Q: The target is RecQ-mediated genome instability protein 2 from flowering plants (Mesangiospermae), possibly just one domain of it.

Target sequence: MDYKLAALKLMSGQLKDVSTSKSGMTFGGILFQRAWIQGTLVAQTEQGRFYVDDGTGIVELQLSNEHLLRNWKIGMYVMTIGLLFMRTGEPPLIRVHKMVDLSGSPDREAMWYLEVIEAYKMFYDFSFEE

Starting nanobody, numbered sequentially: QVQLQESGGGLVQAGGSLRLSCAASGHTSSILDTGWFRQAPGKEREFVGAIDSEGDFISYADSVKDRFTISRDNAKNTVYLEMNNLKPEDTAVYYCAALRQYYNRENDPNSYDYWGQGTQVTVSS

A model of the two together, with the target as the first chain:
């Protein structure tokens, strides 16, 4: 799989504003394939399937066979980067390429919202030109 | 265009095993997922499981999760469904299908662009 495009830093609640077409997905006019989401694992729906909640919405994670070798538990705060699939009647799905347990780094959770706001102002918001 | 051909169906005793094959030809590099579905007489087509093109992501319906295994051989462009501990309720025509779109539900047959002709599996009690 060729991942030439950078992953977008997003809150789950922003995913409703993703536009899809035959050309791919865009957010704020930016073409992308992968999302970078950080949040708390709140449920395991089946082996290799978790819900992650960042306070703005729920995303379902599909873990690869390799990631299933690790012991992921409800309550962990995680960073996830992977392919985003928008679904009808279901939470958005991320096929996880990279997943990191950030539970030992509580400042990362506190700062994540600000990191997403910064990315939004720098790259996604065209309401005020320089 | 993609063409899919299932094989390996047949008659088997309850508790037995079968392995189905789904051989793909044509523009196979465009496939994101290969799915297995089944349809029993008088019922709707139901999701069995799916595997992505690299074999890194595999999913199953709850009813088969502990008994069926999906695998792939990329050199042969073939996906396998290994069915163990078969039960009479597994009797159905089994279909493979190919999914190419980013905006999809893997368990929804309407998300799949290409379908095989099906292979019959019959499990006797």
């Amino acid at each position: 799989m060729d991942y030439k495009l950078a992953a977008l830093k997003l809150m789950s609640g922003q995913l409703k504003d993703v536009s899809t077409s035959k050309s791919g997905m865009t957010f704020g006019g930016i073409l992308f394939q992968r999302a970078w989401i950080q949040g708390t694992l709140v449920a395991q729906t089946e082996q290799g399937r978790f819900y992650v909640d960042d306070g703005t919405g729920i995303v379902e994670l599909q873990l690869s066979n390799e990631h299933l070798l690790r012991n992921w538990k409800i309550g962990m705060y995680v960073m996830t980067i992977g392919l985003l699939f928008m679904r009808t009647g279901e939470p958005p799905l991320i096929r996880v390429h990279k997943m990191v347990d950030l539970s030992g780094s509580p400042d990362r959770e506190a700062m994540w919202y600000l990191e997403v706001i910064e990315a939004y102002k720098m790259f996604y918001d065209f309401s005020f030109e320089e | 265009q993609v063409q899919l051909q299932e094989s390996g169906g047949g008659l088997v005793q309850a508790g037995g095993s079968l392995r189905l094959s789904c051989a793909a030809s044509g523009h196979t590099s465009s496939i994101l997922d290969t799915g297995w579905f089944r349809q029993a007489p008088g019922k709707e087509r139901e999701f069995v499981g799916a595997i992505d093109s690299e074999g890194d992501f595999i999913s199953y319906a709850d009813s088969v999760k502990d008994r069926f295994t999906i695998s792939r051989d990329n050199a042969k462009n073939t996906v396998y469904l290994e069915m163990n501990n078969l039960k009479p309720e597994d009797t159905a025509v089994y279909y493979c299908a190919a999914l190419r779109q980013y905006y999809n539900r893997e368990n929804d047959p309407n998300s799949y662009d290409y379908w095989g002709q099906g292979t019959q599996v019959t499990v006797s009690s």

A: All structures and outcomes here are computed predictions, untested by experiment.

Q: Take L32P/G55K/Y102P/Y103W. The nanobody's Leu32 rests on target Met1, while Gly55, Tyr102 and Tyr103 only graze the target, at Asn65, Phe85 and the area around Met86 respectively. Is predicted binding up, down or flat?

A: Far down. The mutant has no reliable pose. Prolines restrict the backbone and may distort CDR1 and CDR3, though no single mutation can be blamed.

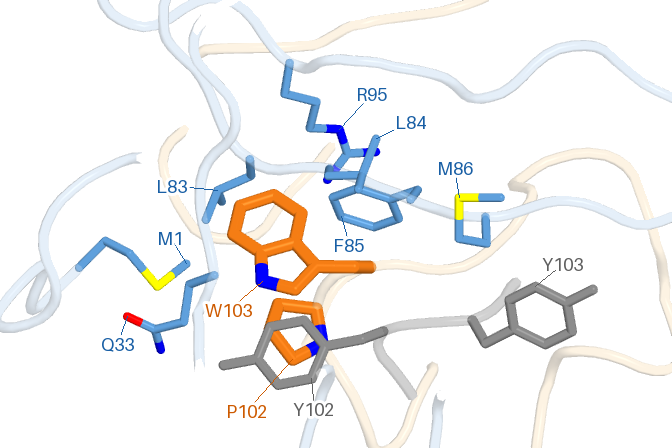
Y103W and Y102P near target Phe85 and Met86, with old side chains gray, new ones orange and target residues blue. The close-ups each come from a single predicted structure, whose polar contacts are dashed; the text counts only contacts that most of the models share.

Q: In D52Q/F57Q/Y102L/R105Y, Phe57 starts against target Gln62, Leu63, Ser64 and Arg95, and Arg105 pairs with target Glu90. Asp52 and Tyr102 brush target Arg95 and Phe85. Does this weaken predicted binding?

A: Yes, greatly, and no clear pose emerges. Giving up a broadly packed ring and a salt bridge together is a plausible cause.

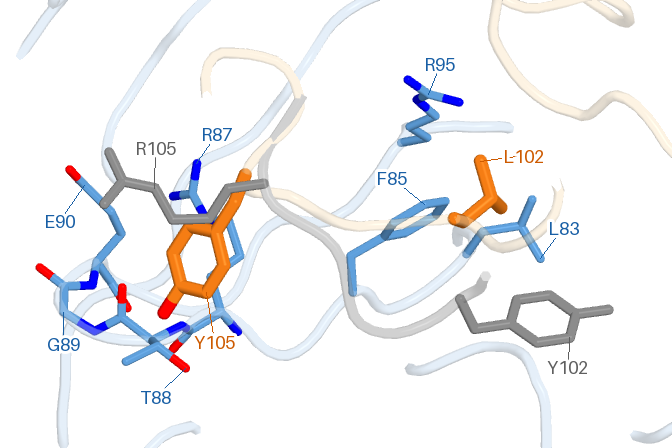
R105Y and Y102L with target Phe85, Arg87 and Glu90.

Q: L32I/D52N/Y103R/N104S alters the contact with target Met1 and light touches on target Arg95, Met86 and Arg87. Would swapping to it improve predicted binding?

A: No, it is a large setback, with no dependable pose. Removing an acid near target Arg95 and adding a base near target Arg87 may suit these positive residues poorly.

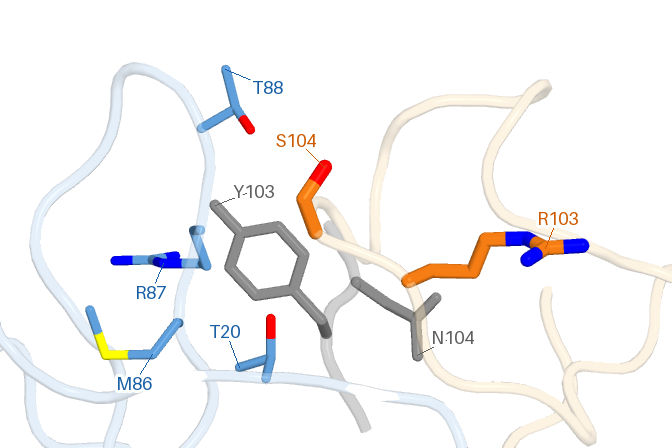
Y103R and N104S with target Thr20, Met86, Arg87 and Thr88.

Q: L32N/N104D replaces the leucine on target Met1 and the asparagine skimming target Met86 and Arg87. Which way does predicted binding move?

A: Down, and the placement becomes uncertain. Polar asparagine is probably a poor substitute for leucine against methionine, though Asp104 may contribute.

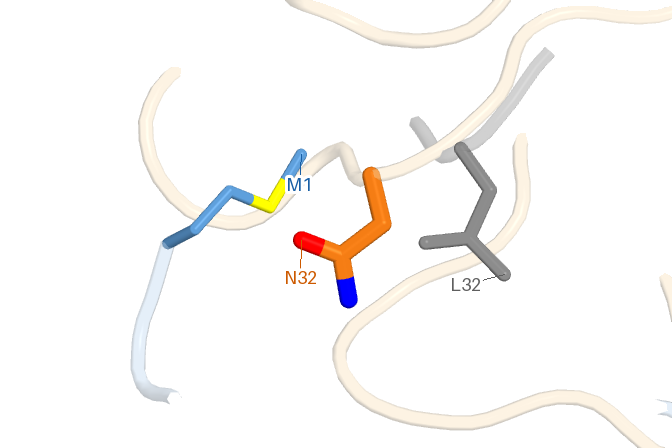
L32N beside target Met1.

Q: I58T/Y102R changes two residues that hardly reach the target, Ile58 at Asn65 and Tyr102 at Phe85. Is binding predicted to weaken?

A: No, to strengthen, and this becomes the working design. Thr58 hydrogen-bonds to target Asn65, which isoleucine's side chain cannot do. Arg102 makes no lasting contact, so the new bond is the visible explanation, although the mutations are not separated.

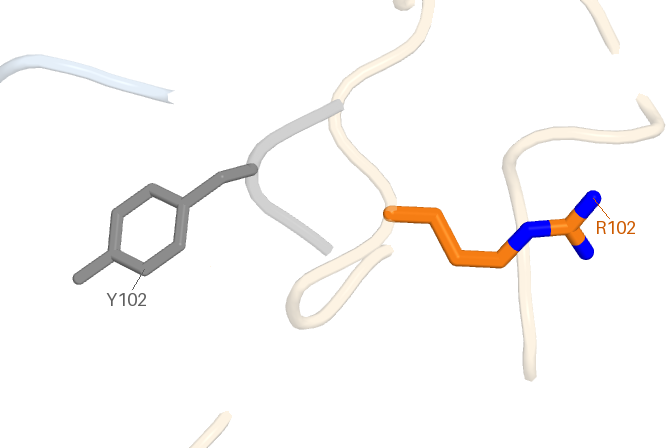
Y102R, with no target residue near enough to be drawn.

Q: Now D56Y/F57Y/T58S/Y103F. Asp56's backbone and Thr58 bond to target Asn65, Phe57 lies along target Gln62 to Ser64 and Arg95, and Tyr103 now packs against target Met86. Would this be a predicted upgrade?

A: No, a setback. The Asn65 bonds survive and Tyr57 adds one to the backbone of target Val96, but Phe103 only skims Met86. That looser packing may outweigh the added bond.

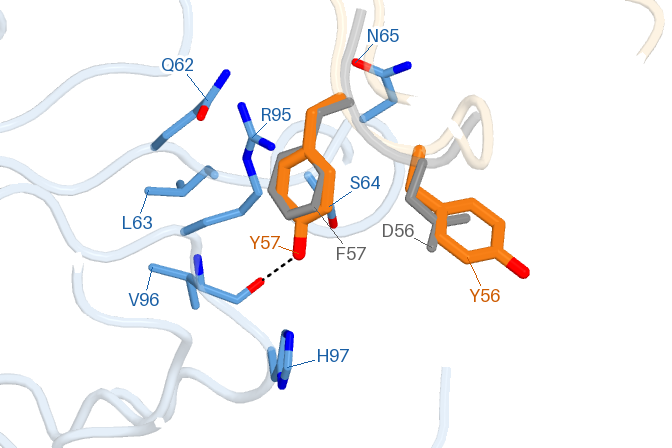
F57Y and D56Y with target Gln62 to Asn65 and Arg95 to His97.

Q: For D33L/S59T/R105N/E106T, Asp33 forms a salt bridge with target Arg95, and Glu106 with target Arg49. Arg105 bridges to target Glu60 and Glu90 but sits near Arg49, while Ser59 grazes target Gln47. Up, down or flat in the prediction?

A: Sharply down, without a settled pose. Neutralizing all these charge partners at once probably removes too much of what orients the nanobody.

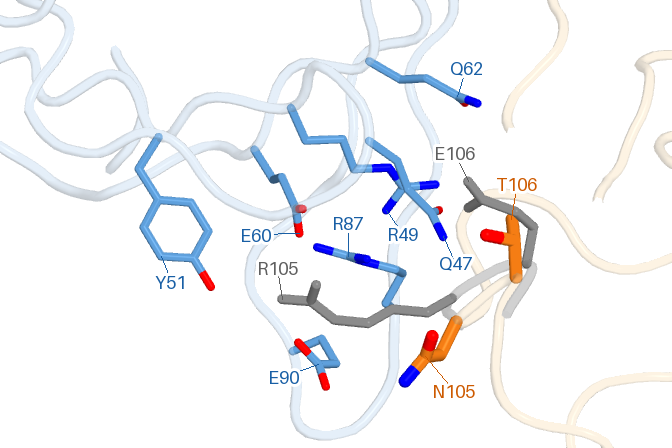
R105N and E106T with target Arg49, Glu60 and Glu90.

Q: L32D/Y103F/N104H/R105F changes Leu32, now against target Phe85, and the CDR3 residues meeting target Met86, Arg87, Glu60 and Glu90. Does modelled binding suffer?

A: Yes, heavily, and the pose is unresolved. Aspartate suits an aromatic face poorly and Phe105 cannot form salt bridges, so either could matter.

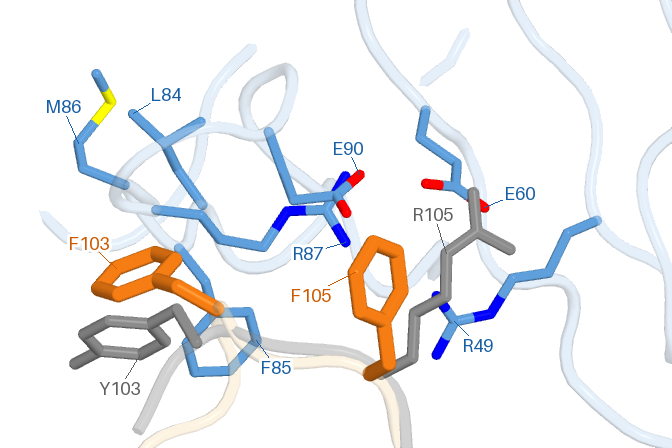
R105F and Y103F with target Glu60, Met86, Arg87 and Glu90.

Q: L32I/D33S replaces the CDR1 residues packing on target Phe85 and pairing with target Arg95. Do the predictions favor a switch?

A: No, it is a major step back, with no trustworthy pose. Isoleucine branches closer to the backbone than leucine, and serine lacks aspartate's charge. Either might unsettle this pose.

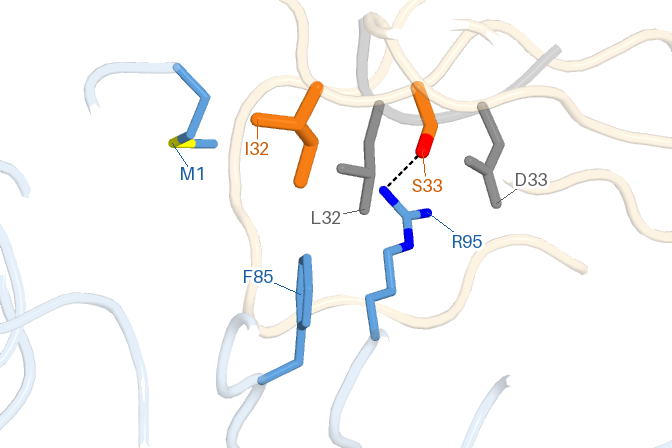
L32I and D33S with target Met1, Phe85 and Arg95.

Q: D33E/D56E lengthens two acids, one paired with target Arg95 and one whose backbone bonds to target Asn65. Does predicted binding rise, fall or hold?

A: It falls steeply, and the nanobody cannot be placed with confidence. Both charges remain, which suggests that side-chain length matters at one or both sites.

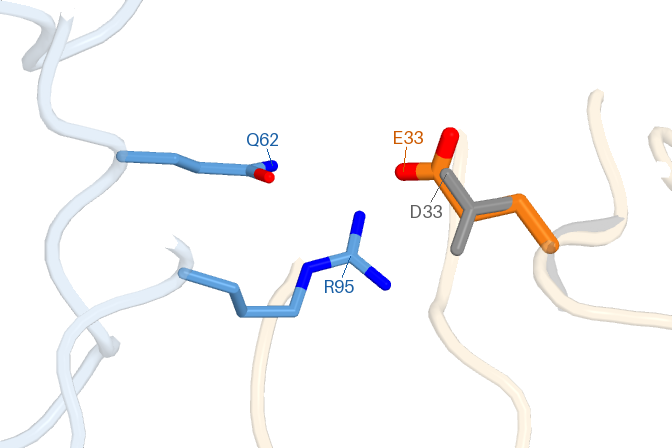
D33E with target Gln62 and Arg95.

Q: In E54L/Y103R, Glu54 has no persistent contact and Tyr103 rests on target Met86. Is weaker binding expected?

A: Yes, and no firm pose appears. Arginine may replace the ring poorly, especially near target Arg87, though Leu54's part is unknown.

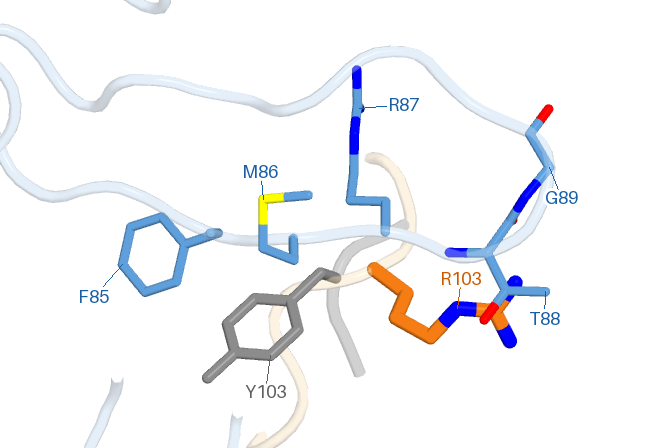
Y103R with target Phe85 to Gly89.

Q: D52Y/Y103F changes an aspartate brushing target Arg95 and that same tyrosine on Met86. Would it beat the working design in the predictions?

A: No, it falls far behind and lacks a credible pose. Tyr52 may be too bulky beside Arg95. Phe103 also recurs in losing mutants, though never alone.

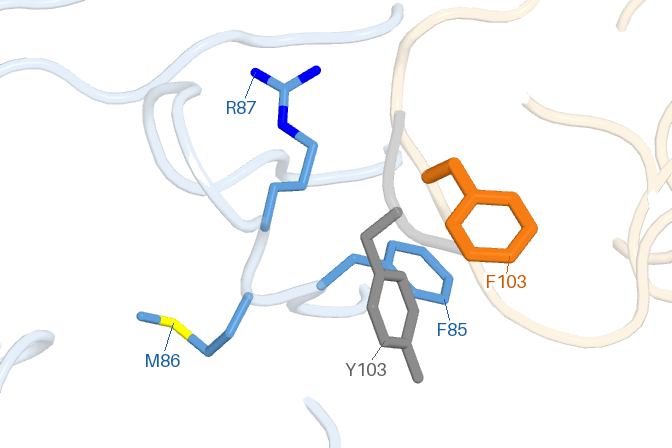
Y103F with target Phe85, Met86 and Arg87.

Q: N104G/R105S shrinks Asn104, which just reaches target Arg87, and Arg105, which pairs with target Glu60 and Glu90 close to Arg49. Is modelled binding up, down or flat?

A: Far up, making this the working design. The pose shifts. Gly104 forms a backbone-to-backbone hydrogen bond with target Met86, and Ser105 lightly touches target Arg87 and Glu90. The nanobody's Arg102 now packs on target Met25, Phe57 reaches target Val96, and Asp62 bonds to target Gln47.

Smaller residues probably let CDR3 settle against the target's strand, and the repulsion from Arg49 is gone. The Arg105 salt bridges prove dispensable here, so their loss need not explain the earlier setbacks.

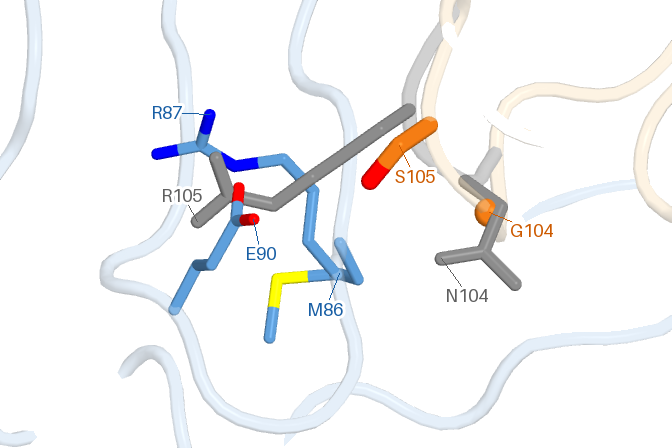
R105S and N104G with target Met86, Arg87 and Glu90.

Q: Consider S29V/G55R/D56E/R102A. Ser29 has no stable contact, and Gly55 and Asp56 meet target Asn65. Arg102 packs on target Met25, Gln33, Leu83 and Phe85, and bonds to the target backbone at Phe32, Gln33, Leu84 and Met86. Does this weaken predicted binding?

A: Yes, severely, leaving no convincing pose. Alanine cannot fill the space Arg102 occupies, a likely cost, although the other mutations may add to it.

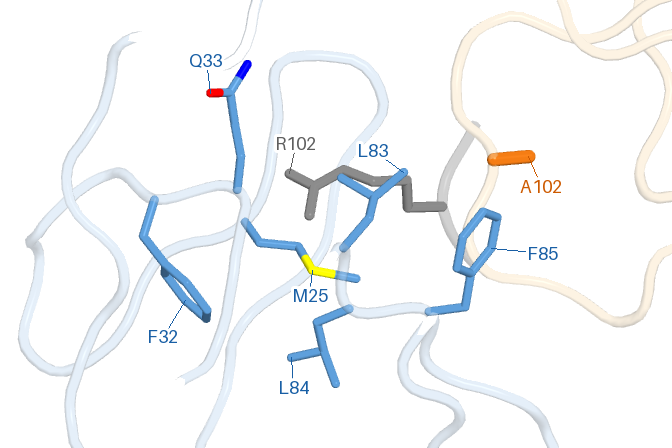
R102A with target Met25, Phe32, Gln33 and Leu83 to Phe85.

Q: D33E/F57L alters the salt bridge to target Arg95 and the ring spanning target Gln62 to Ser64, Arg95 and Val96. Would adopting it improve predicted binding?

A: No, it is a large loss, with the pose in doubt. Leucine may cover this patch less well than a flat ring, but Glu33 also appears in an earlier losing mutant.

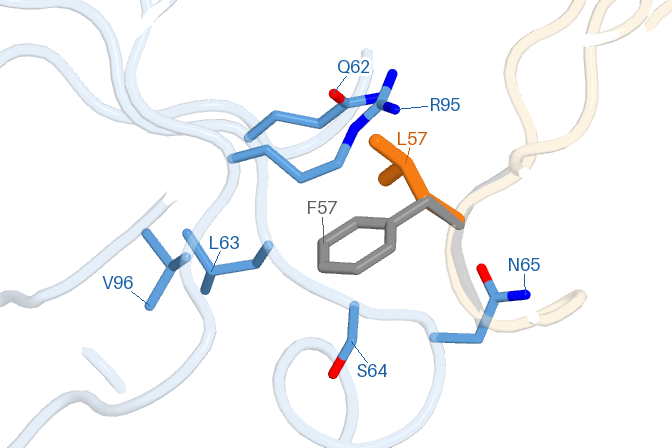
F57L with target Gln62 to Asn65, Arg95 and Val96.

Q: D33S/D56R/L99R/R102Y replaces the acid paired with target Arg95, the residue backbone-bonded to target Asn65, a leucine grazing target Phe85, and the arginine lodged by target Met25. Where does predicted binding go?

A: Up, and all four mutations enter the working design. Ser33 hydrogen-bonds to Arg95, Arg56 keeps a backbone bond with Asn65, and Arg99 packs against Phe85. The restored Tyr102 lies on target Ser23, Gly24, Met25 and Gln33, bonding to Gln33 and the Met86 backbone. The nanobody's Leu32 and Asp52 engage target Arg95 and Phe57 reaches target His97, while Asp62 loses its bond to target Gln47.

Broader packing may explain the gain, but no mutation is isolated. Ser33 appears in an earlier setback and Tyr102 originally made little contact, so their value probably depends on their neighbors and the shifted pose.

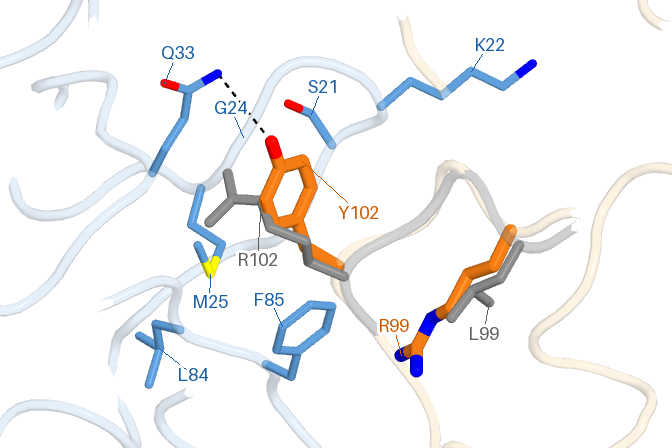
R102Y and L99R with target Gly24, Met25, Gln33 and Phe85.

Q: In F57Y/S59N, Phe57 covers target Gln62 to Ser64 and Arg95 to His97, while Ser59 brushes target Gln47, Arg49 and Gln62. Is binding predicted to drop?

A: Yes, by a lot. Tyr57 again bonds to the Val96 backbone but stops packing on Val96 and His97, and Asn59 remains peripheral. The hydroxyl may hold the ring out of its best position, which would fit both Tyr57 mutants.

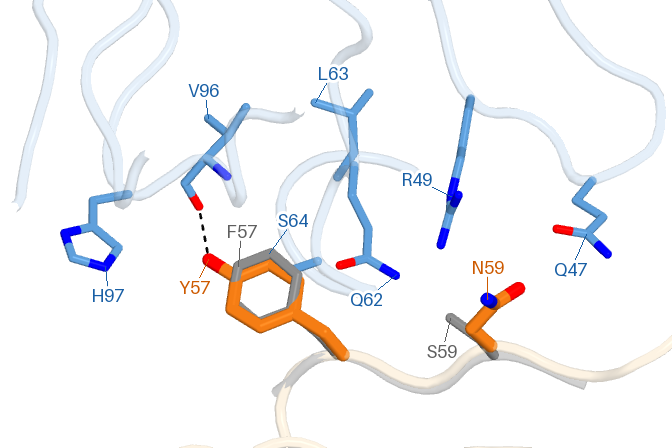
F57Y and S59N with target Gln47, Gln62, Val96 and His97.

Q: G55H/R56L/S59Y/G104E changes Gly55 and Arg56 at target Asn65, Ser59 near target Gln47, and Gly104, whose backbone bonds to target Met86. Would swapping to it help predicted binding?

A: No, it is a large setback, with no reliable pose. Replacing two glycines and a serine with larger residues may crowd the interface or strain the loops.

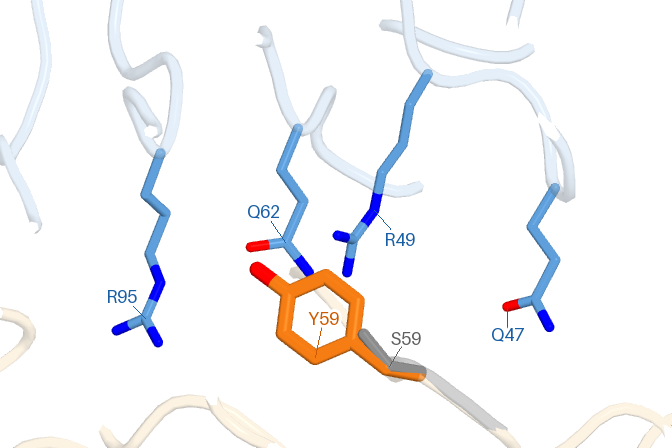
S59Y with target Gln47, Arg49, Gln62 and Arg95.

Q: Which design comes out best?

A: The working design carrying D33S/D56R/I58T/L99R/N104G/R105S, with position 102 back to tyrosine. It is predicted to bind far better than the start, through a confidently modelled interface.

Final sequence: QVQLQESGGGLVQAGGSLRLSCAASGHTSSILSTGWFRQAPGKEREFVGAIDSEGRFTSYADSVKDRFTISRDNAKNTVYLEMNNLKPEDTAVYYCAARRQYYGSENDPNSYDYWGQGTQVTVSS

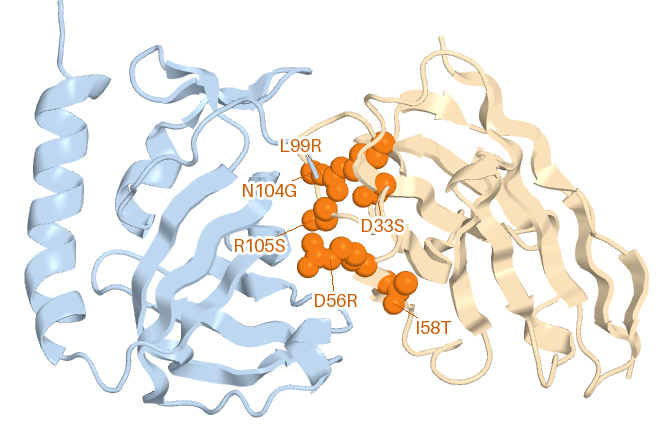
The final complex, with the target pale blue, the nanobody pale orange and side chains that differ from the start as orange spheres.

Q: What does this target want from a binder?

A: The predictions favor a CDR3 lying close along the target's Met86 strand, with backbone bonds from positions 102 and 104. They favor small residues at 104 and 105, here glycine and a serine that bonds to target Glu90. Position 102 suits a large side chain, tyrosine or arginine, against target Met25 and Gln33. Tyr103 packs on target Thr20 and Met86 and bonds to Thr88, while Glu106 supplies an acid for target Arg49.

Leu32 and Arg99 cover target Phe85. Target Arg95 takes a short polar partner at 33, with Asp52 alongside. In CDR2, the predictions favor phenylalanine at 57, across target Gln62 to Ser64 and Arg95 to His97, and a backbone bond from 56 to target Asn65.

They disfavor replacing Leu32, Phe57 or Tyr103, even conservatively, lengthening 33 to glutamate, or adding bulk at 55 and 104. Every mutant combines several mutations, so these preferences for single positions remain inferences.